# Fitting a helical minibinder to a DksA/TraR protein

A surface that mixes leucines with glutamines, lysines and glutamates poses a chemical problem: a binder must cover the greasy side chains without cutting the polar ones off from both water and hydrogen-bonding partners. Here that surface lay along the helices of a bacterial zinc finger DksA/TraR C4-type domain-containing protein.

Target sequence: MAAMDKNKLVHFTKKLLTEYERVQKELGYLQTDIAELEGTSLVTEYEEKSSIEEQKDYILNFLTHDAAELKEIQLALQKTLDGTYGICERCGQTIEEDRLEAVPTGRYCKKCEEELEKEQR

The starting binder had 64 residues and met the target with two helices: MSRRRRRALRESREASRAFQRALRRLVEALENGGDDDDIARARRVAEHASPILWKASDEFLRAQ

Modelled complex:
């Protein structure tokens, strides 16, 4: 059944919002770190600039991961508004609640996740 | 950081906060037994904020 009862929907929406806030805060710290390195680069000579660019590349990898995570959470939150949260994107069946409890941004039920993994082999 | 990247970041964070606030108000209406009109109003505010967030998020990623 597509619809989740009100209490469960509230529960998962709260989980998603908490995680969104955590990741958003982390992303903000990483962007501040990049801005500080960019300021240092403006006043620094050649050799120090190379080290700064390596540090920036390292931080940008984490920023990319956080941005991807935020998009997954945004999608899940949109589904709570659309009434489609907890519906498998592949088969249309309800995603198991224990899977959603473990990974609230989950898009597939257990069966379809296993099928997708076989297709990657 | 360039002015374009800083503006895109600021706008993305503002849109994110607006969306989060709207969803929290919807959750509060649902938990506190808000009548159907209160819940519908809170939902519509969240639905209005969502496309603004998606646009701001896309512009932020393009500015990277």
């Amino acid at each position: 059944m597509a619809a989740m009862d009100k209490n469960k929907l509230v529960h998962f929406t709260k989980k998603l919002l908490t995680e969104y806030e955590r990741v958003q805060k982390e992303l903000g710290y990483l962007q501040t770190d990049i801005a500080e390195l960019e300021g240092t680069s403006l006043v620094t000579e050649y050799e120090e600039k190379s080290s700064i660019e390596e540090q920036k590349d390292y931080i940008l990898n984490f920023l990319t991961h956080d941005a991807a995570e935020l998009k997954e959470i945004q999608l899940a939150l949109q589904k709570t508004l659309d009434g489609t949260y907890g519906i498998c994107e592949r088969c249309g069946q309800t995603i198991e609640e224990d899977r959603l409890e473990a990974v609230p941004t989950g898009r597939y039920c257990k069966k379809c996740e296993e099928e997708l993994e076989k297709e990657q082999r | 950081m360039s002015r374009r990247r800083r503006r895109a970041l600021r706008e993305s964070r503002e849109a994110s906060r607006a969306f989060q606030r709207a969803l929290r108000r919807l959750v509060e209406a649902l938990e506190n037994g808000g009548d159907d009109d209160d819940i519908a109003r809170a939902r519509r505010v969240a639905e209005h904020a969502s496309p603004i967030l998606w646009k701001a998020s896309d512009e932020f990623l393009r500015a990277q």

All structures and changes in binding came from computation, not experiment. Each round mutated the best design so far and was judged against it.

## The far end of helix 2

Round 1 tried D58K, reversing the charge of a binder aspartate that formed a salt bridge with the target's K71. With D58K applied, predicted binding was maintained. The lysine found no lasting partner, and the binder's L61 also left K71, so these contacts appeared dispensable. The mutation was not kept.

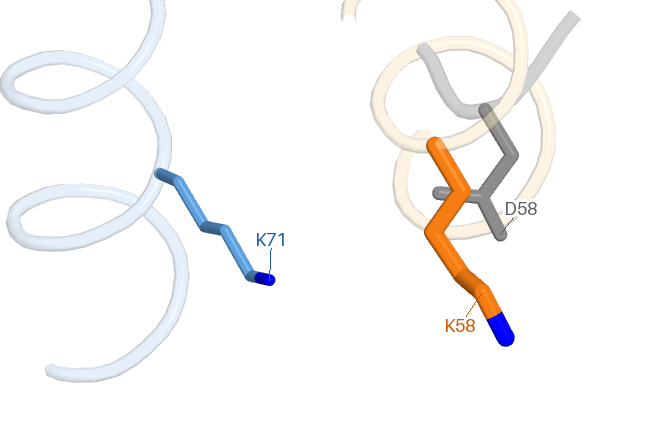
D58K beside the target's K71, with the old side chain in gray, the new one in orange and target residues in blue. The close-ups each come from a single predicted structure, whose polar contacts are dashed; the text follows the consensus of the predictions, so the two can differ.

In round 2, F60H replaced a binder phenylalanine that rested against the target's Q31. Its computed effect was to leave binding as it was, and it was set aside. The histidine made no stable contact and the binder's D58 and L61 lost hold of K71, although a new hydrogen bond from the binder's Q20 to the target's Q24 may have compensated.

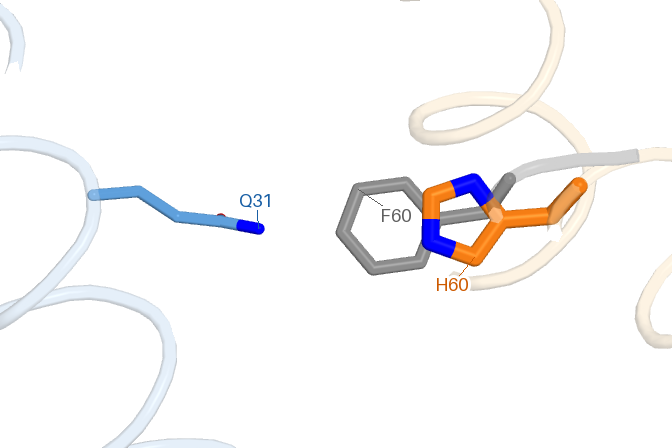
F60H with the target's Q31.

Round 3 returned to the aspartate paired with the target's K71, this time with D58M. Were the binder to take on D58M, the predicted result would be a loss of binding, so D58 stayed. Methionine only grazed K71. The broken salt bridge was an insufficient explanation, since D58K had broken it too. An exposed greasy side chain may have cost something, as may the lost hydrogen bond between the binder's S57 and the target's Q74.

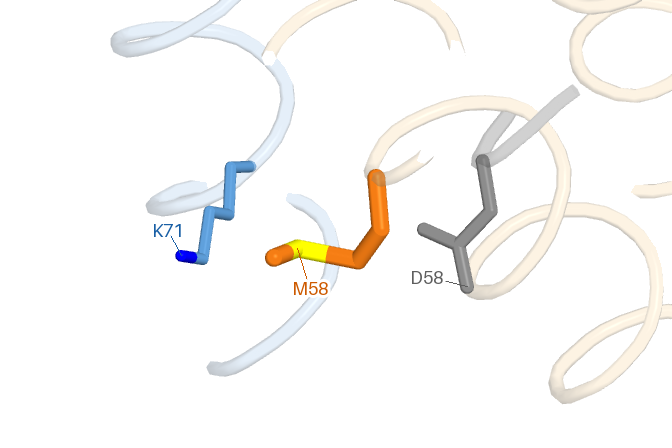
D58M with the target's K71.

## Along helix 1

Round 4 introduced R5K where the binder's arginine formed a salt bridge with the target's E38. Relative to the best design so far, the variant did essentially nothing to modelled binding and was not adopted. Lysine kept the charge but not the pairing, suggesting that this peripheral bridge contributed little.

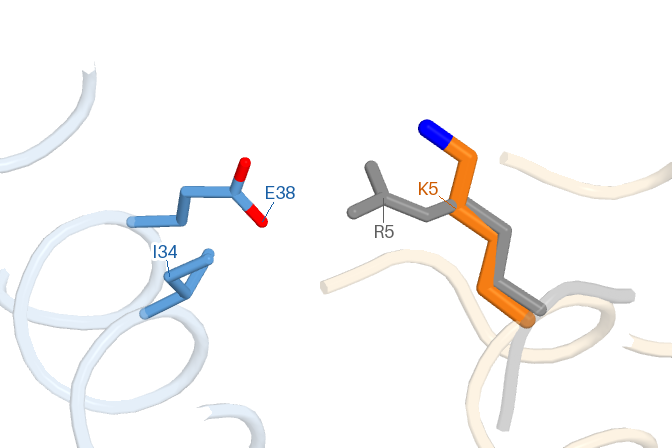
R5K near the target's I34 and E38.

Round 5 made S12M, at a binder serine with no consistent target contact. This mutation improved predicted affinity and was carried forward. Methionine reached the target's L27, A67 and L70, and its long, flexible, nonpolar side chain probably covered a hydrophobic patch that serine could not reach. Contacts shifted elsewhere too: the binder's M1 met the target's L60, and the binder's R5 hydrogen-bonded to the target's T64.

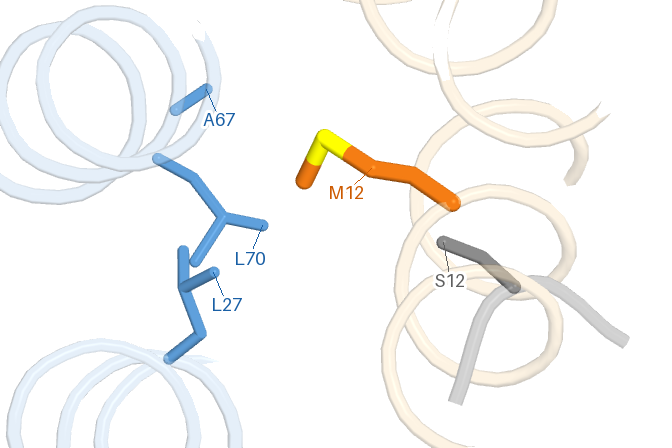
S12M with the target's L27, A67 and L70.

In round 6, L23F enlarged a binder leucine nestled against the target's L17, L77 and L81. L23F was binding-neutral in the prediction and was dropped. The ring touched the same leucines, so the extra bulk apparently fitted without adding anything useful.

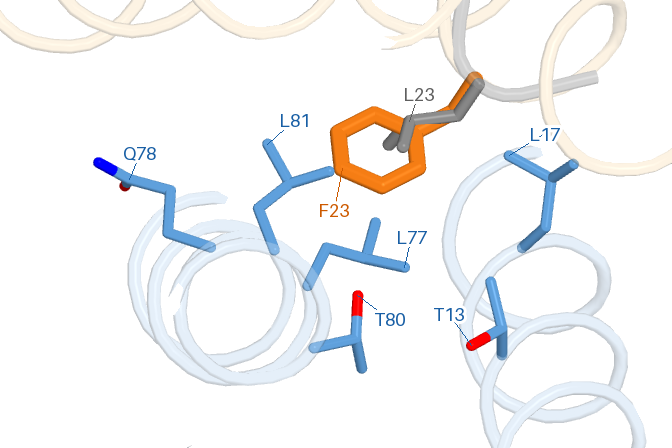
L23F among the target's T13, L17, L77, Q78, T80 and L81.

Round 7 combined R5T and S16Y. The binder's R5 had hydrogen-bonded to the target's T64, while its S16 lay against the target's Y20 and Q24 and hydrogen-bonded to the latter. With both applied, predicted binding was greatly reduced, and the pair was rejected. Threonine held no steady contact. Tyrosine packed against the target's Y20, Q24 and L70 and hydrogen-bonded to the backbone of Y20 and E21, while the binder's M12 and R13 lost the target's L27. A large ring may have crowded a close-fitting spot, but neither mutation was tested alone.

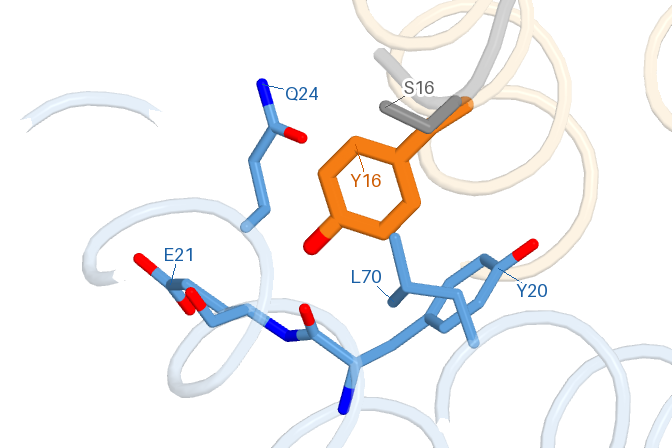
S16Y with the target's Y20, E21, Q24 and L70.

## The first half of helix 2

Round 8 tried E47K on a binder glutamate that touched the target's L81 and sat near the like charge of its D82. The mutation was predicted to leave binding unchanged and was not retained. Lysine still touched L81 and removed the like-charge pairing, but water may already have screened that repulsion.

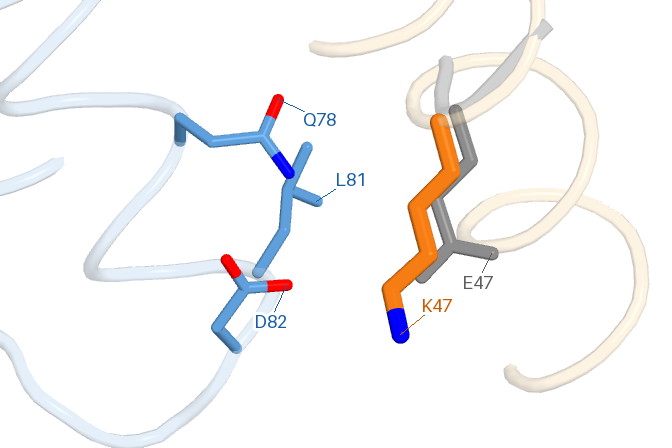
E47K near the target's Q78, L81 and D82.

In round 9, W54N replaced a binder tryptophan lying across the target's K71, Q74 and L75. For a binder taking on W54N, the computed result was an improvement in binding, and this became the best design so far. Asparagine hydrogen-bonded to the target's Q74 and Q78. The binder's S57 also gained a hydrogen bond to K71, and its F19 settled against Q78 and L81. An amide both donates and accepts hydrogen bonds, which probably suited these glutamines better than a bulky ring did.

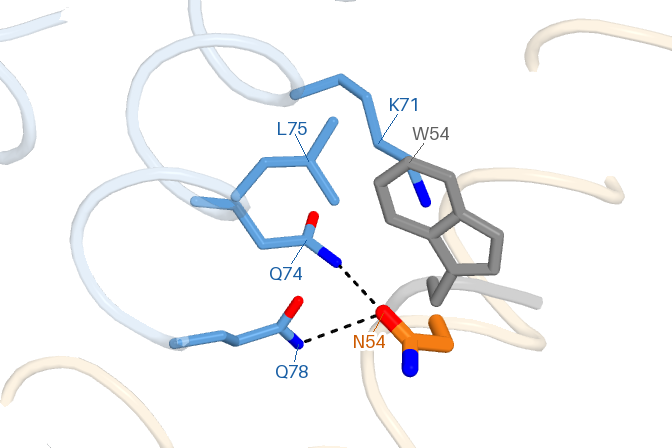
W54N with the target's K71, Q74, L75 and Q78.

## The two ends of helix 1

Round 10 made R6L, removing a binder arginine that now formed a salt bridge with the target's E38. The variant had essentially no effect on predicted binding and was passed over. Leucine merely brushed the target's Q31 and I34, while the binder's M1 picked up I34. As in round 4, pairing with E38 seemed optional.

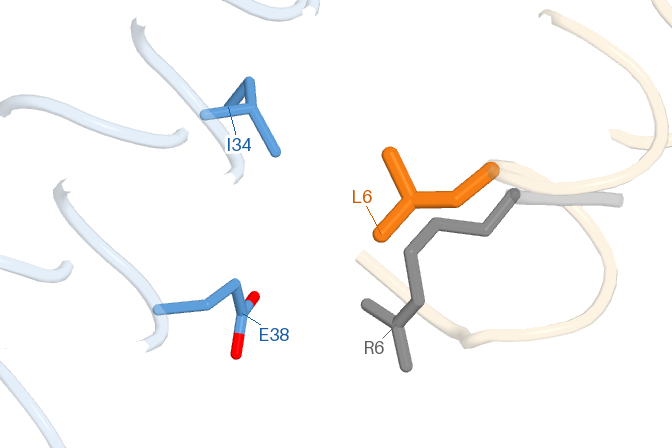
R6L near the target's I34 and E38.

Round 11 introduced E31Y. The binder's glutamate had packed against the target's V10 and K14 and formed a salt bridge with that lysine. The mutation weakened modelled affinity, so E31 remained. Tyrosine scarcely reached either residue, and the binder's F19 lost the target's Q78. Giving up charge pairing and packing together was the likely cost.

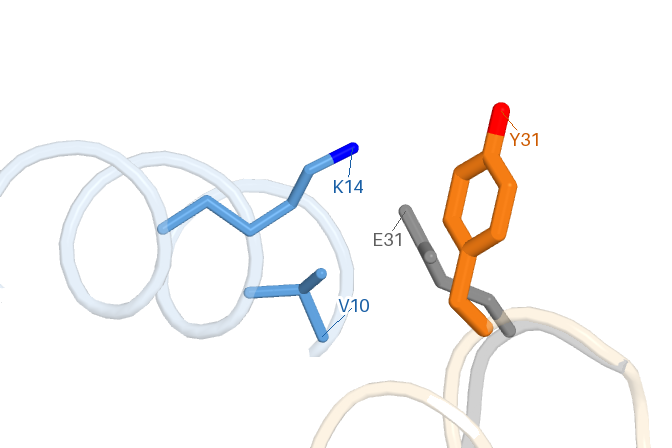
E31Y with the target's V10 and K14.

## The tip of helix 2

Round 12 paired F60Y with L61R. Both binder residues had touched the target's A67, and L61 also touched its K71. Together the mutations were a predicted gain for binding, and both were kept. Tyrosine stayed on A67, while arginine lost leucine's packing and sat near the positive K71, so the local contacts did not explain the gain. Farther away, the binder's S16 gained a hydrogen bond to the target's Y20, and the binder's Q20 regained the target's L17. Neither mutation could be credited separately.

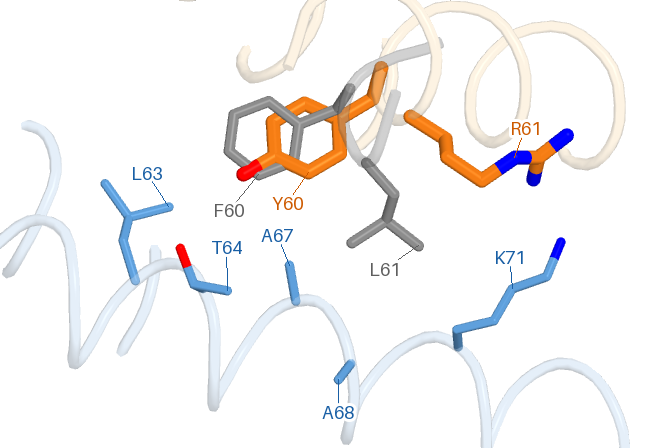
F60Y and L61R with the target's L63, T64, A67, A68 and K71.

## The face of helix 1

In round 13, S16A removed the binder hydroxyl that hydrogen-bonded to the target's Y20, from a residue also touching its Q24. With S16A applied, binding was expected to hold steady, and serine was retained. Alanine still packed against both residues. Read alongside round 7, this suggested that small size mattered more than the hydroxyl.

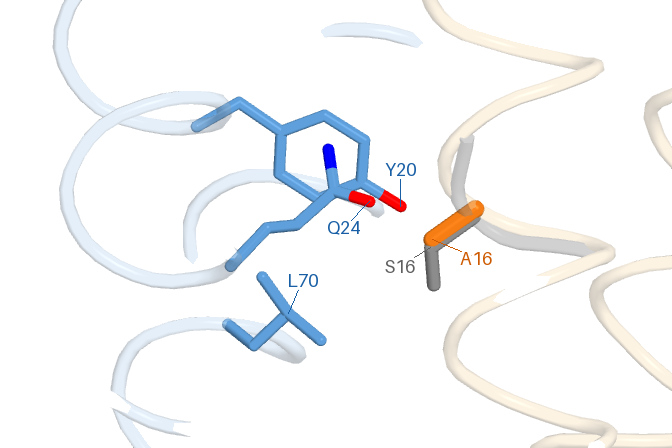
S16A with the target's Y20, Q24 and L70.

Round 14 tried L23M, with the binder's leucine now contacting the target's L17 and L77. The mutation left computed binding much as it was and was not taken up. Methionine kept L17 and exchanged L77 for L81. Like phenylalanine, it apparently supplied enough nonpolar surface for this leucine cluster.

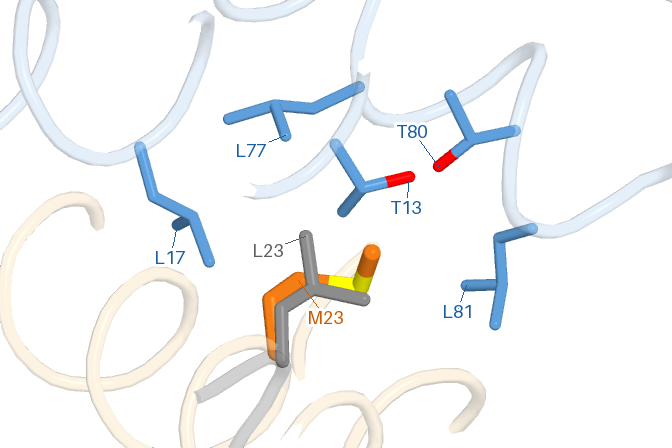
L23M among the target's T13, L17, L77, T80 and L81.

Round 15 made L26Y, at a binder leucine that only skimmed the target's L81. Were the binder to take on L26Y, the prediction was no change in binding, so leucine stayed. Tyrosine did pack against L81, and the binder's R43 hydrogen-bonded to that residue's backbone, but contacts at this rim evidently added little.

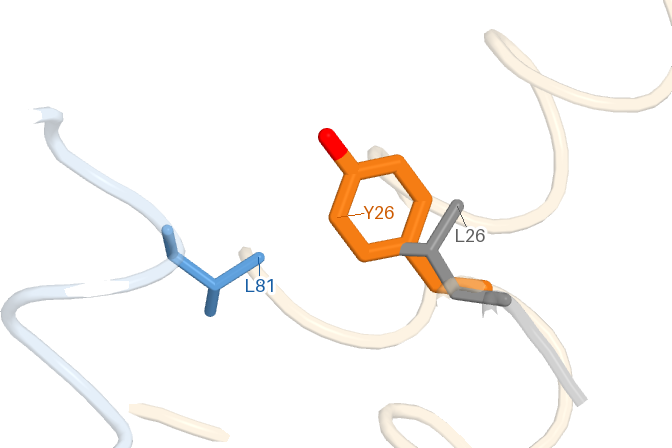
L26Y with the target's L81.

Round 16 tested R6L on the updated binder, whose arginine still paired with the target's E38. Against the best design so far, it again did essentially nothing to predicted binding and was left out. Leucine made only glancing contact with the target's Q31 and I34, consistent with an edge position of little weight.

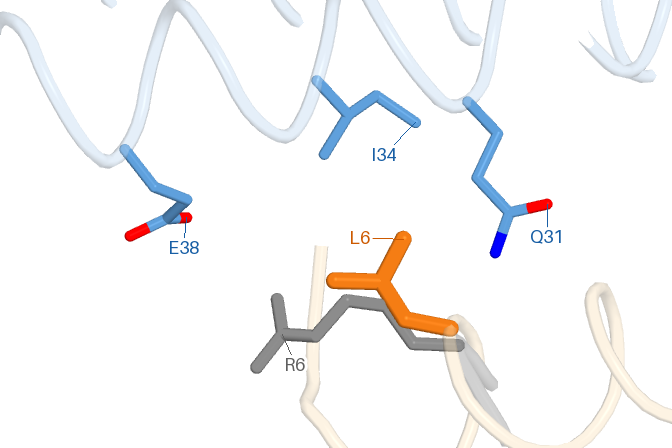
R6L near the target's Q31, I34 and E38.

## What the target asked of a binder

The best design overall came from round 12 and carried S12M, W54N, F60Y and L61R: MSRRRRRALREMREASRAFQRALRRLVEALENGGDDDDIARARRVAEHASPILNKASDEYRRAQ

Its predicted binding was far better than that of the starting design, and its interface was modelled with confidence.

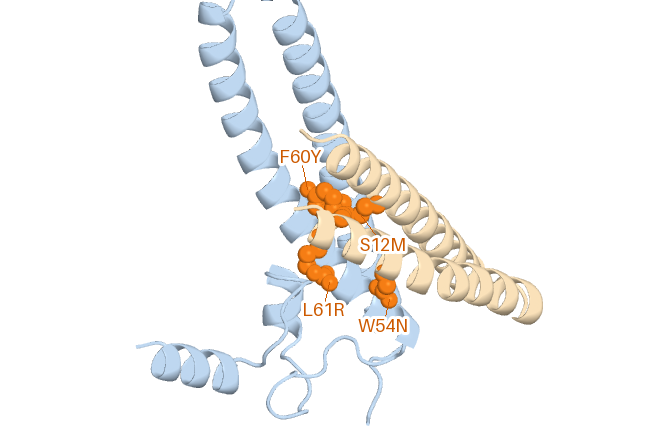
The final complex, with the target in pale blue, the binder in pale orange and side chains that differ from the start as orange spheres.

The predictions favored nonpolar side chains against the target's L17, L77 and L81. Binder position 23 served there about equally as leucine, phenylalanine or methionine. The binder's L9, F19, V27, L30 and L53 also lined the interface, though none was varied. Methionine was preferred to serine at binder position 12, where it first reached the target's L27, A67 and L70, although those contacts were no longer steady in the final model.

On the polar patches, the predictions favored asparagine at binder position 54, facing the target's Q74 and Q78, and glutamate at 31, facing its K14. Serine or alanine suited binder position 16, against the target's Y20 and Q24. Y60 and R61 were supported only as a pair.

The predictions argued against tyrosine at binder position 31, methionine at 58 and the combination of T5 with Y16. Individual salt bridges to the target's E38 and K71 appeared expendable, so each charge pair was best judged in its own surroundings.